User: The target is integration host factor: MIKKAEYIQKIKDTEACADMTKKDIEAVLKAQSEVLLSIIADNESVKIGDVVTVGGKHRDARTGRNPSTGASLEIPAKDGVPYAKFSSTAKA
The starting minibinder is: QSEEEMVAEGMAFSLMMAVQMDDMASPDERREAERILDLAQNAKSADEMSGPLNDIFVLYVHVVEKAKAAANQ

Predicted complex (target, then binder):
């Protein structure tokens, strides 16, 4: 398994990022994470390429089960629930 | 196989790597990220891949949230 420093070096070795410093590359990766958290918190989404949608969504309250005991429990409504899915361009 | 499935698998790999490389990821979370990627790589359809794709993103977000909270104190 490669480590963080090696991964950043591999990014810098690409033609697109050759002129960036490793510090700049790390800063972009951190900024990406911060932006994703904000998008998720706002129940918004973004497409990555034309393939994957990631973001946050509202989840209604539901009754669930404790997986350890099987007991019924209430699961409250929540905003900012992270999700990822295919960004389908056609429906079946 | 489709181009969409190949791109989605590549994204699952990138998210698994992001979890592995984060100091805030626990040993259990690192193992879970590897398990989820294995499911995505063995998926035979978009339907089979959809679960693992969502699961790895949710895990990644959890790890990033922990890292942000630790940095902000």
């Amino acid at each position: 398994m490669i480590k963080k420093a090696e991964y950043i070096q591999k990014i810098k070795d690409t033609e697109a990022c050759a002129d960036m410093t490793k510090k700049d590359i790390e800063a972009v990766l951190k900024a990406q994470s911060e932006v994703l958290l904000s998008i998720i918190a706002d129940n918004e989404s973004v497409k990555i390429g034309d393939v994957v949608t990631v973001g946050g969504k509202h989840r209604d309250a539901r009754t669930g089960r404790n997986p350890s005991t099987g007991a019924s429990l209430e699961i409250p409504a929540k905003d900012g629930v992270p999700y990822a899915k295919f960004s389908s361009t056609a429906k079946a | 196989q489709s181009e969409e499935e190949m791109v989605a698998e590549g994204m699952a790999f990138s998210l698994m790597m992001a979890v592995q490389m984060d100091d805030m990821a626990s040993p259990d979370e690192r193992r879970e990220a590897e398990r989820i990627l294995d499911l995505a790589q063995n998926a035979k359809s978009a339907d089979e891949m959809s679960g693992p794709l969502n699961d790895i993103f949710v895990l990644y977000v959890h790890v990033v949230e922990k890292a942000k909270a630790a940095a902000n104190q």
Which part of the target forms the site?

Expert: It takes in the target's N-terminus, from Met1 to Tyr7, a helix carrying Ser33, Leu37 and Ile40, and the strands and loops that include Ile48 to Gly55 and Pro82 to Phe86, with Ala90 and Lys91 just beyond. All structures and outcomes here are computed predictions, untested by experiment.

User: Each step edits the best binder so far, the reference. What does M11F, in the first helix, do?

Expert: It is predicted to improve binding greatly, and becomes the reference. The starting design has no reliable placement on the target, whereas Phe11 settles against the target's Ile48, Val52 and Val54. A rigid aromatic ring probably anchors on this hydrophobic patch better than flexible methionine.

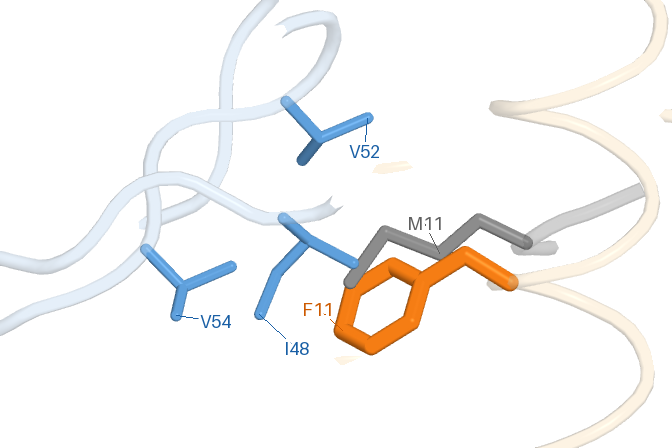
M11F beside the target's Ile48, Val52 and Val54, with the old side chain gray, the new one orange and target residues blue. The close-ups each come from a single predicted structure, whose polar contacts are dashed; the description keeps to bonds found in a majority of the models.

User: What about V7E, in the same helix?

Expert: The predicted effect is strongly negative, so it is dropped. Glu7 touches the target's Val51 as Val7 does, but puts a charge against a nonpolar neighbor, a likely cost. Elsewhere, the binder's Glu34 leaves the target's Met1, and its Tyr60 loses a hydrogen bond to the target's Ser33.

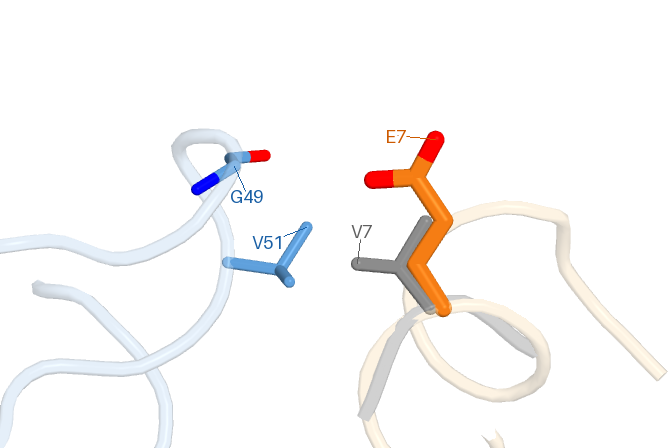
V7E with the target's Gly49 and Val51.

User: And F57W, in the third helix?

Expert: That is computed to be very unfavorable, and the reference stands. Phe57 nestles among the target's Ile40, Val54, Pro82, Tyr83 and Ala84. With tryptophan, the binder can no longer be placed with confidence, perhaps because the larger ring does not fit.

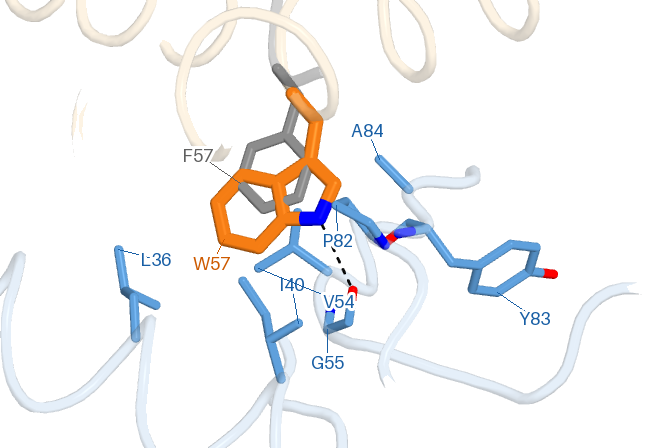
F57W amid the target's Leu36, Ile40, Val54, Pro82, Tyr83 and Ala84.

User: How does F57Y compare?

Expert: It too is predicted to bind far worse than the reference, and is discarded. Tyrosine adds only a hydroxyl, yet the pose becomes uncertain. Both replacements add bulk and a polar group, suggesting a snug, nonpolar pocket.

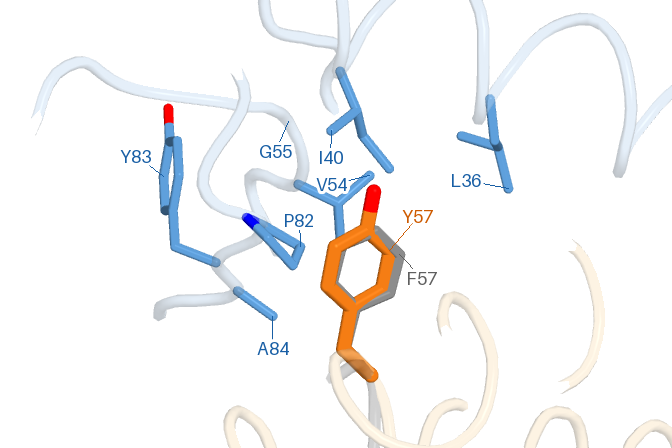
F57Y laid onto the reference pose, near the target's Ile40, Val54, Pro82 and Ala84.

User: Back in the first helix, what comes of A8I?

Expert: A large improvement in binding is predicted, so the reference now carries M11F+A8I. Ala8 touches the target's Phe86, but Ile8 has no lasting target contact, and the pose shifts. The binder's Gln1 reaches the target's Val51 and Ala90, and its Met6 meets Phe86. Meanwhile, the binder's Glu4 and Val7 leave Val51, and Phe11 leaves Ile48. The benefit seems indirect: the bulkier residue may favor a different seating of the helix.

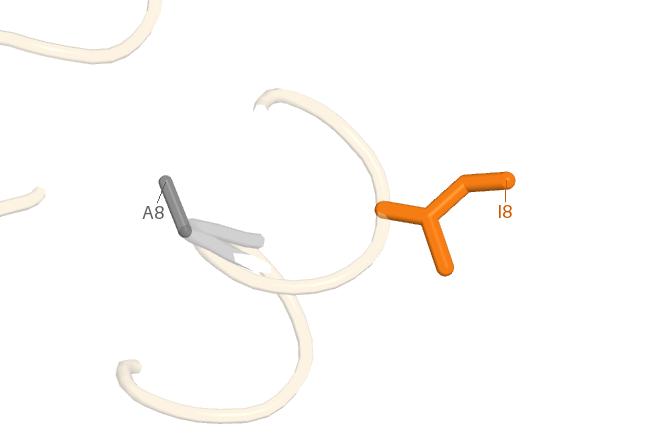
A8I with the old binder laid onto the new pose, and no target residue near enough to draw.

User: What happens with D22S, further along that helix?

Expert: It is predicted to impair binding severely and is not kept. Asp22 lies against the target's Met1, and with serine no dependable pose emerges. The lost negative charge may matter beside the target's lysine-rich N-terminus.

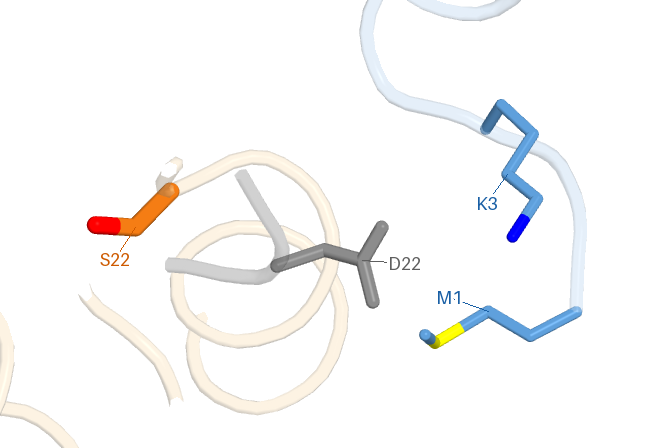
D22S laid onto the reference pose, by the target's Met1 and Lys3.

User: And the charge reversal E65K, in the third helix?

Expert: The predicted effect is about neutral, so the reference keeps Glu65. Either side chain rests against the target's Leu37, presumably through its hydrocarbon stretch, which would make the charge at the tip unimportant. A salt bridge appears between the binder's Asp22 and the target's Lys3, without a clear benefit.

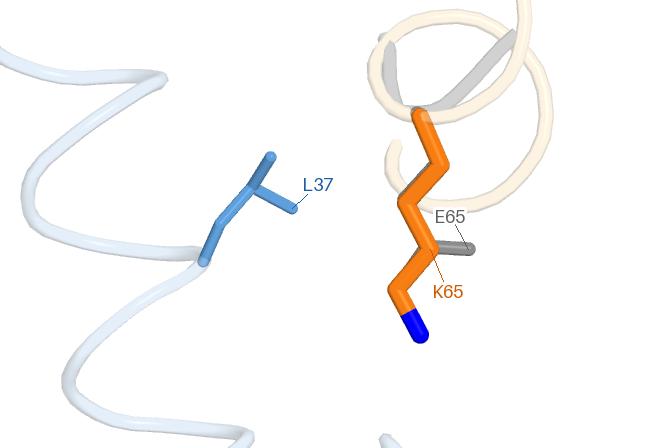
E65K next to the target's Leu37.

User: What does D22A give?

Expert: The edit is computed to be highly unfavorable, and Asp22 stays. Alanine, like serine, leaves the pose in doubt where aspartate holds a contact with the target's Met1. Neither a small polar nor a small nonpolar residue substitutes, which points to aspartate's charge or shape.

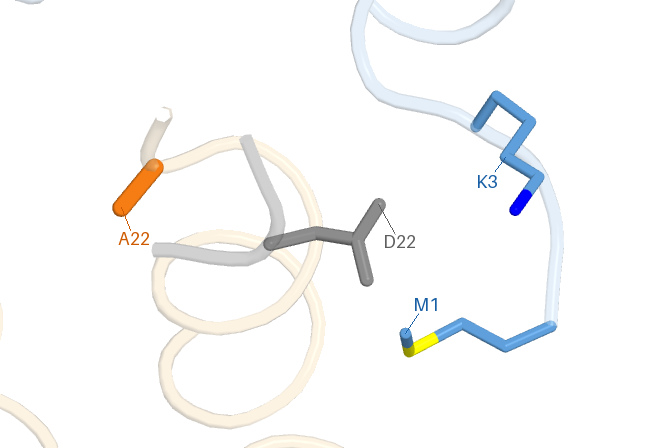
D22A laid onto the reference pose, by the target's Met1 and Lys3.

User: How does V64P, in the third helix, fare?

Expert: This variant is predicted to bind much worse and is set aside. Val64 leans on the target's Ser33 and Leu37, while the proline version finds no trustworthy placement. Proline lacks the backbone hydrogen a helix needs, so it probably distorts this part of the binding surface.

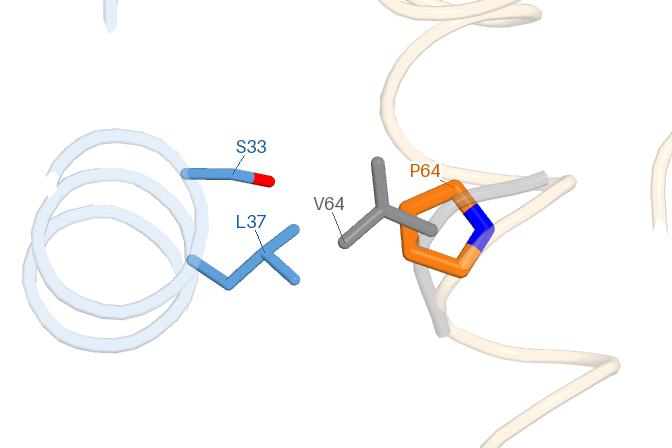
V64P with the target's Ser33 and Leu37.

User: What about F13Y, in the first helix?

Expert: Its predicted effect is sharply negative, so Phe13 remains. In the reference, Phe13 covers the target's Ile48, Val52, Val54 and Ala84, largely the patch that Phe11 occupies before A8I. Tyr13 only grazes the target's Ile2, and the binder's Gln1 and Met6 lose the target's Ala90 and Lys91, respectively. Burying a hydroxyl in that patch is probably too costly.

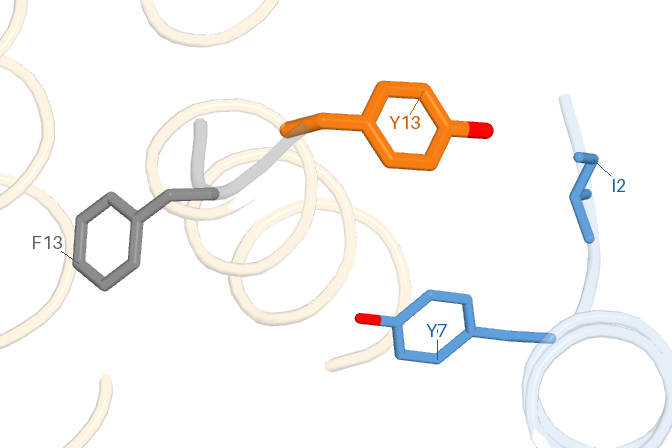
F13Y with the old binder laid onto the new pose, near the target's Ile2 and Tyr7.

User: What does F57Y do now that the reference includes A8I?

Expert: Again it is predicted to impair binding heavily, and is dropped. Phe57 still sits among the target's Ile40, Val54 and Pro82 to Ala84, and tyrosine again leaves the pose unresolved. This pocket's preference appears to hold in both arrangements.

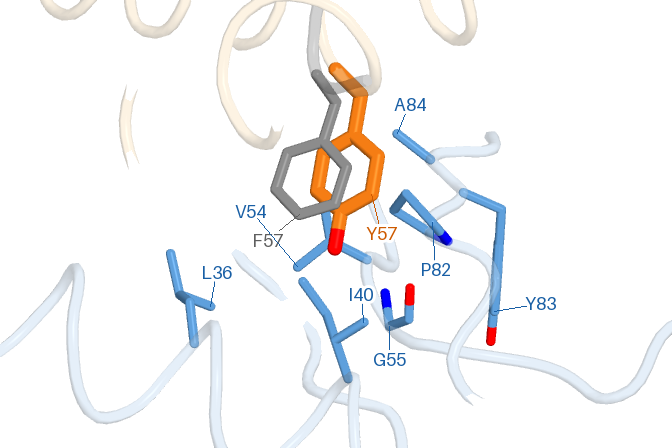
F57Y laid onto the current reference pose, near the target's Ile40, Val54, Pro82 and Ala84.

User: And L53R, one turn earlier in the third helix?

Expert: It is computed to be strongly unfavorable, leaving the reference unchanged. Leu53 fits against the target's Val52, Ala84, Lys85 and Phe86, whereas arginine yields no convincing pose. A long, positively charged side chain likely suits neither the hydrophobic surface nor the nearby lysine.

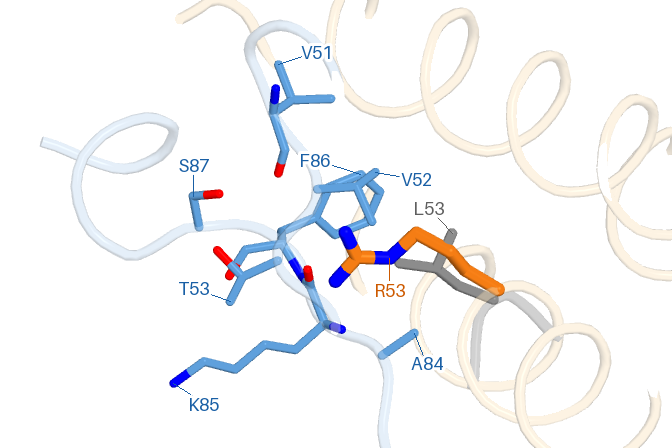
L53R laid onto the reference pose, among the target's Val52, Ala84, Lys85 and Phe86.

User: What is the result of G10A, in the first helix?

Expert: Predicted binding is essentially unchanged, and Gly10 stays. Glycine just brushes the target's Phe86; alanine makes fuller contact, and the binder's Met6 gains the target's Val51. However, the binder's Gln1, Val19 and Asp23 lose their packing with the target's Ala90, Ile2 and Lys4, respectively. The gains and losses may cancel.

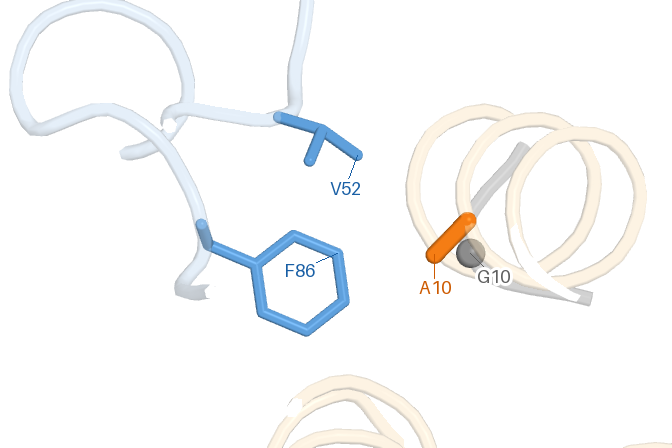
G10A beside the target's Val52 and Phe86.

User: How about V19I, in the same helix?

Expert: The binder is predicted to bind far worse, so the edit is not carried forward. Val19 tucks against the target's Ile2 and Tyr7, but Ile19 keeps no consistent contact, and the pose shifts. The binder's Glu4 and Val7 return to the target's Val51, and Ile8 meets Phe86, while the binder's Gln1 and Met6 lose their hold on these residues. This resembles the arrangement before A8I, perhaps because the extra carbon crowds a close fit.

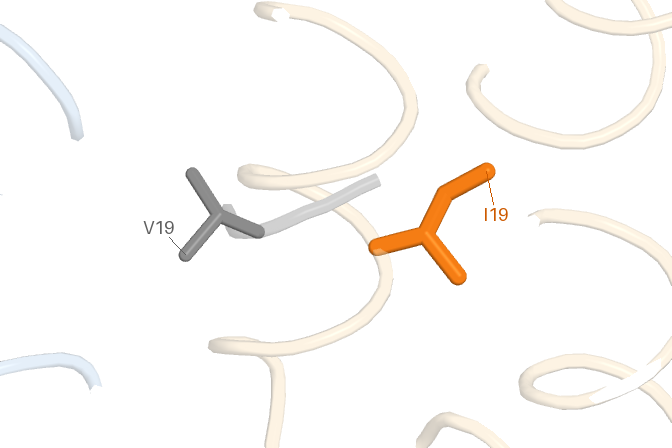
V19I with the old binder laid onto the new pose, and no target residue within drawing range.

User: What does A46S, in the third helix, do?

Expert: A large negative effect is predicted, and Ala46 is retained. Its methyl group touches the target's Phe86; with serine, the binder's position becomes uncertain. A hydroxyl may suit that ring poorly or weaken the helix, though this contact alone hardly explains so large a drop.

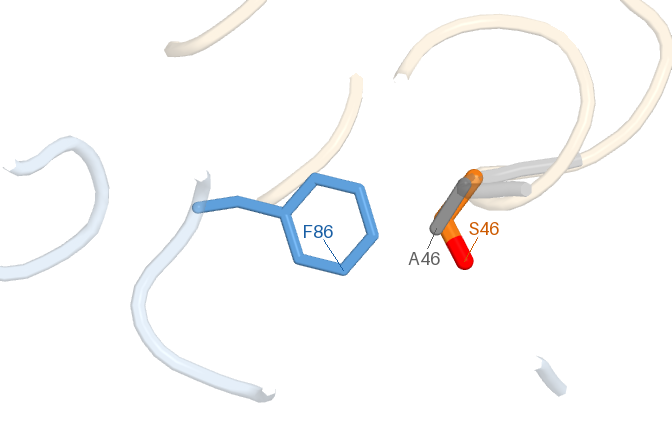
A46S next to the target's Phe86.

User: And E9R, in the first helix?

Expert: It is computed to be very unfavorable and is not adopted. Glu9 touches the target's Val51 and lies near the like-charged Asp50, so arginine might seem a natural partner. Yet Arg9 forms no stable target contact, and the pose shifts much as with V19I: the binder's Gln1 and Met6 give way to Glu4, Val7 and Ile8. The contacts do not reveal why.

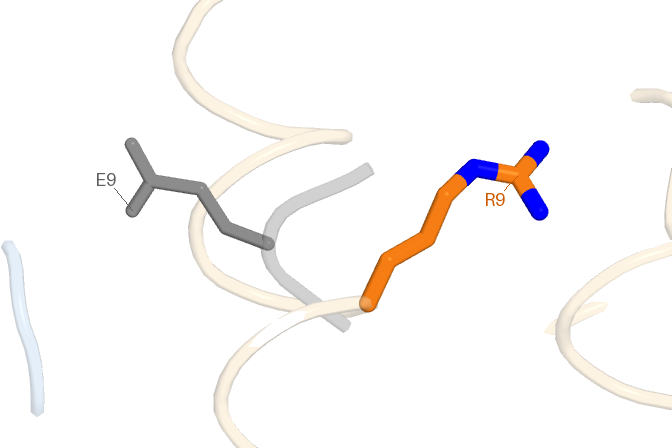
E9R with the old binder laid onto the new pose, and no target residue close enough to show.

User: Which design is best overall?

Expert: The one with M11F+A8I, which has a confidently modelled interface and is predicted to bind far better than the start: QSEEEMVIEGFAFSLMMAVQMDDMASPDERREAERILDLAQNAKSADEMSGPLNDIFVLYVHVVEKAKAAANQ

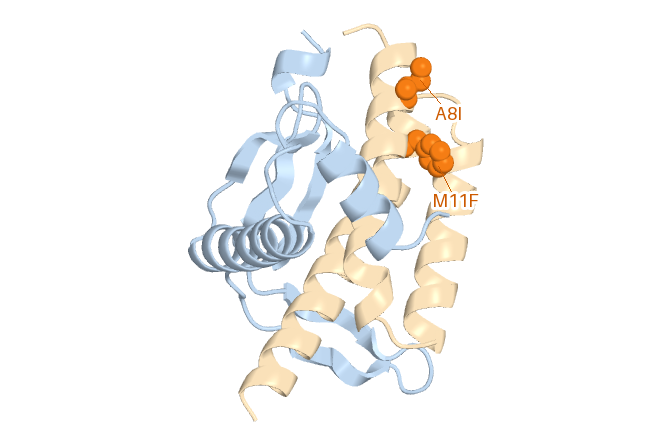
The final complex, with the target pale blue, the binder pale orange and the side chains that differ from the start as orange spheres.

User: So what does this target want from a binder?

Expert: The predictions favor a hydrophobic core presented by the binder's first and third helices. Phe13 covers the target's Ile48, Val52 and Val54, Phe57 fills the pocket by Ile40 and Pro82, and Leu53 lies between Val52 and Phe86. The binder's Met6, Ala46 and Met49 surround that same Phe86, while its Val61 and Val64 extend the contact along the target's helix. Phe11 and Ile8 are favored too, though in the final pose they seem to act indirectly.

At the target's N-terminal end, the predictions favor a compact valine at binder position 19 and aspartate at 22. The binder's Gln20 adds hydrogen bonds to the target's Lys4 and Gln32, and Asp23 forms a salt bridge with Lys4, although no step tests either. Binder position 65 accepts either charge, and position 10 takes glycine or alanine.

The predictions disfavor hydroxyls at binder positions 13, 46 and 57, extra bulk at 19 and 57, glutamate at 7, arginine at 9 or 53, and proline at 64.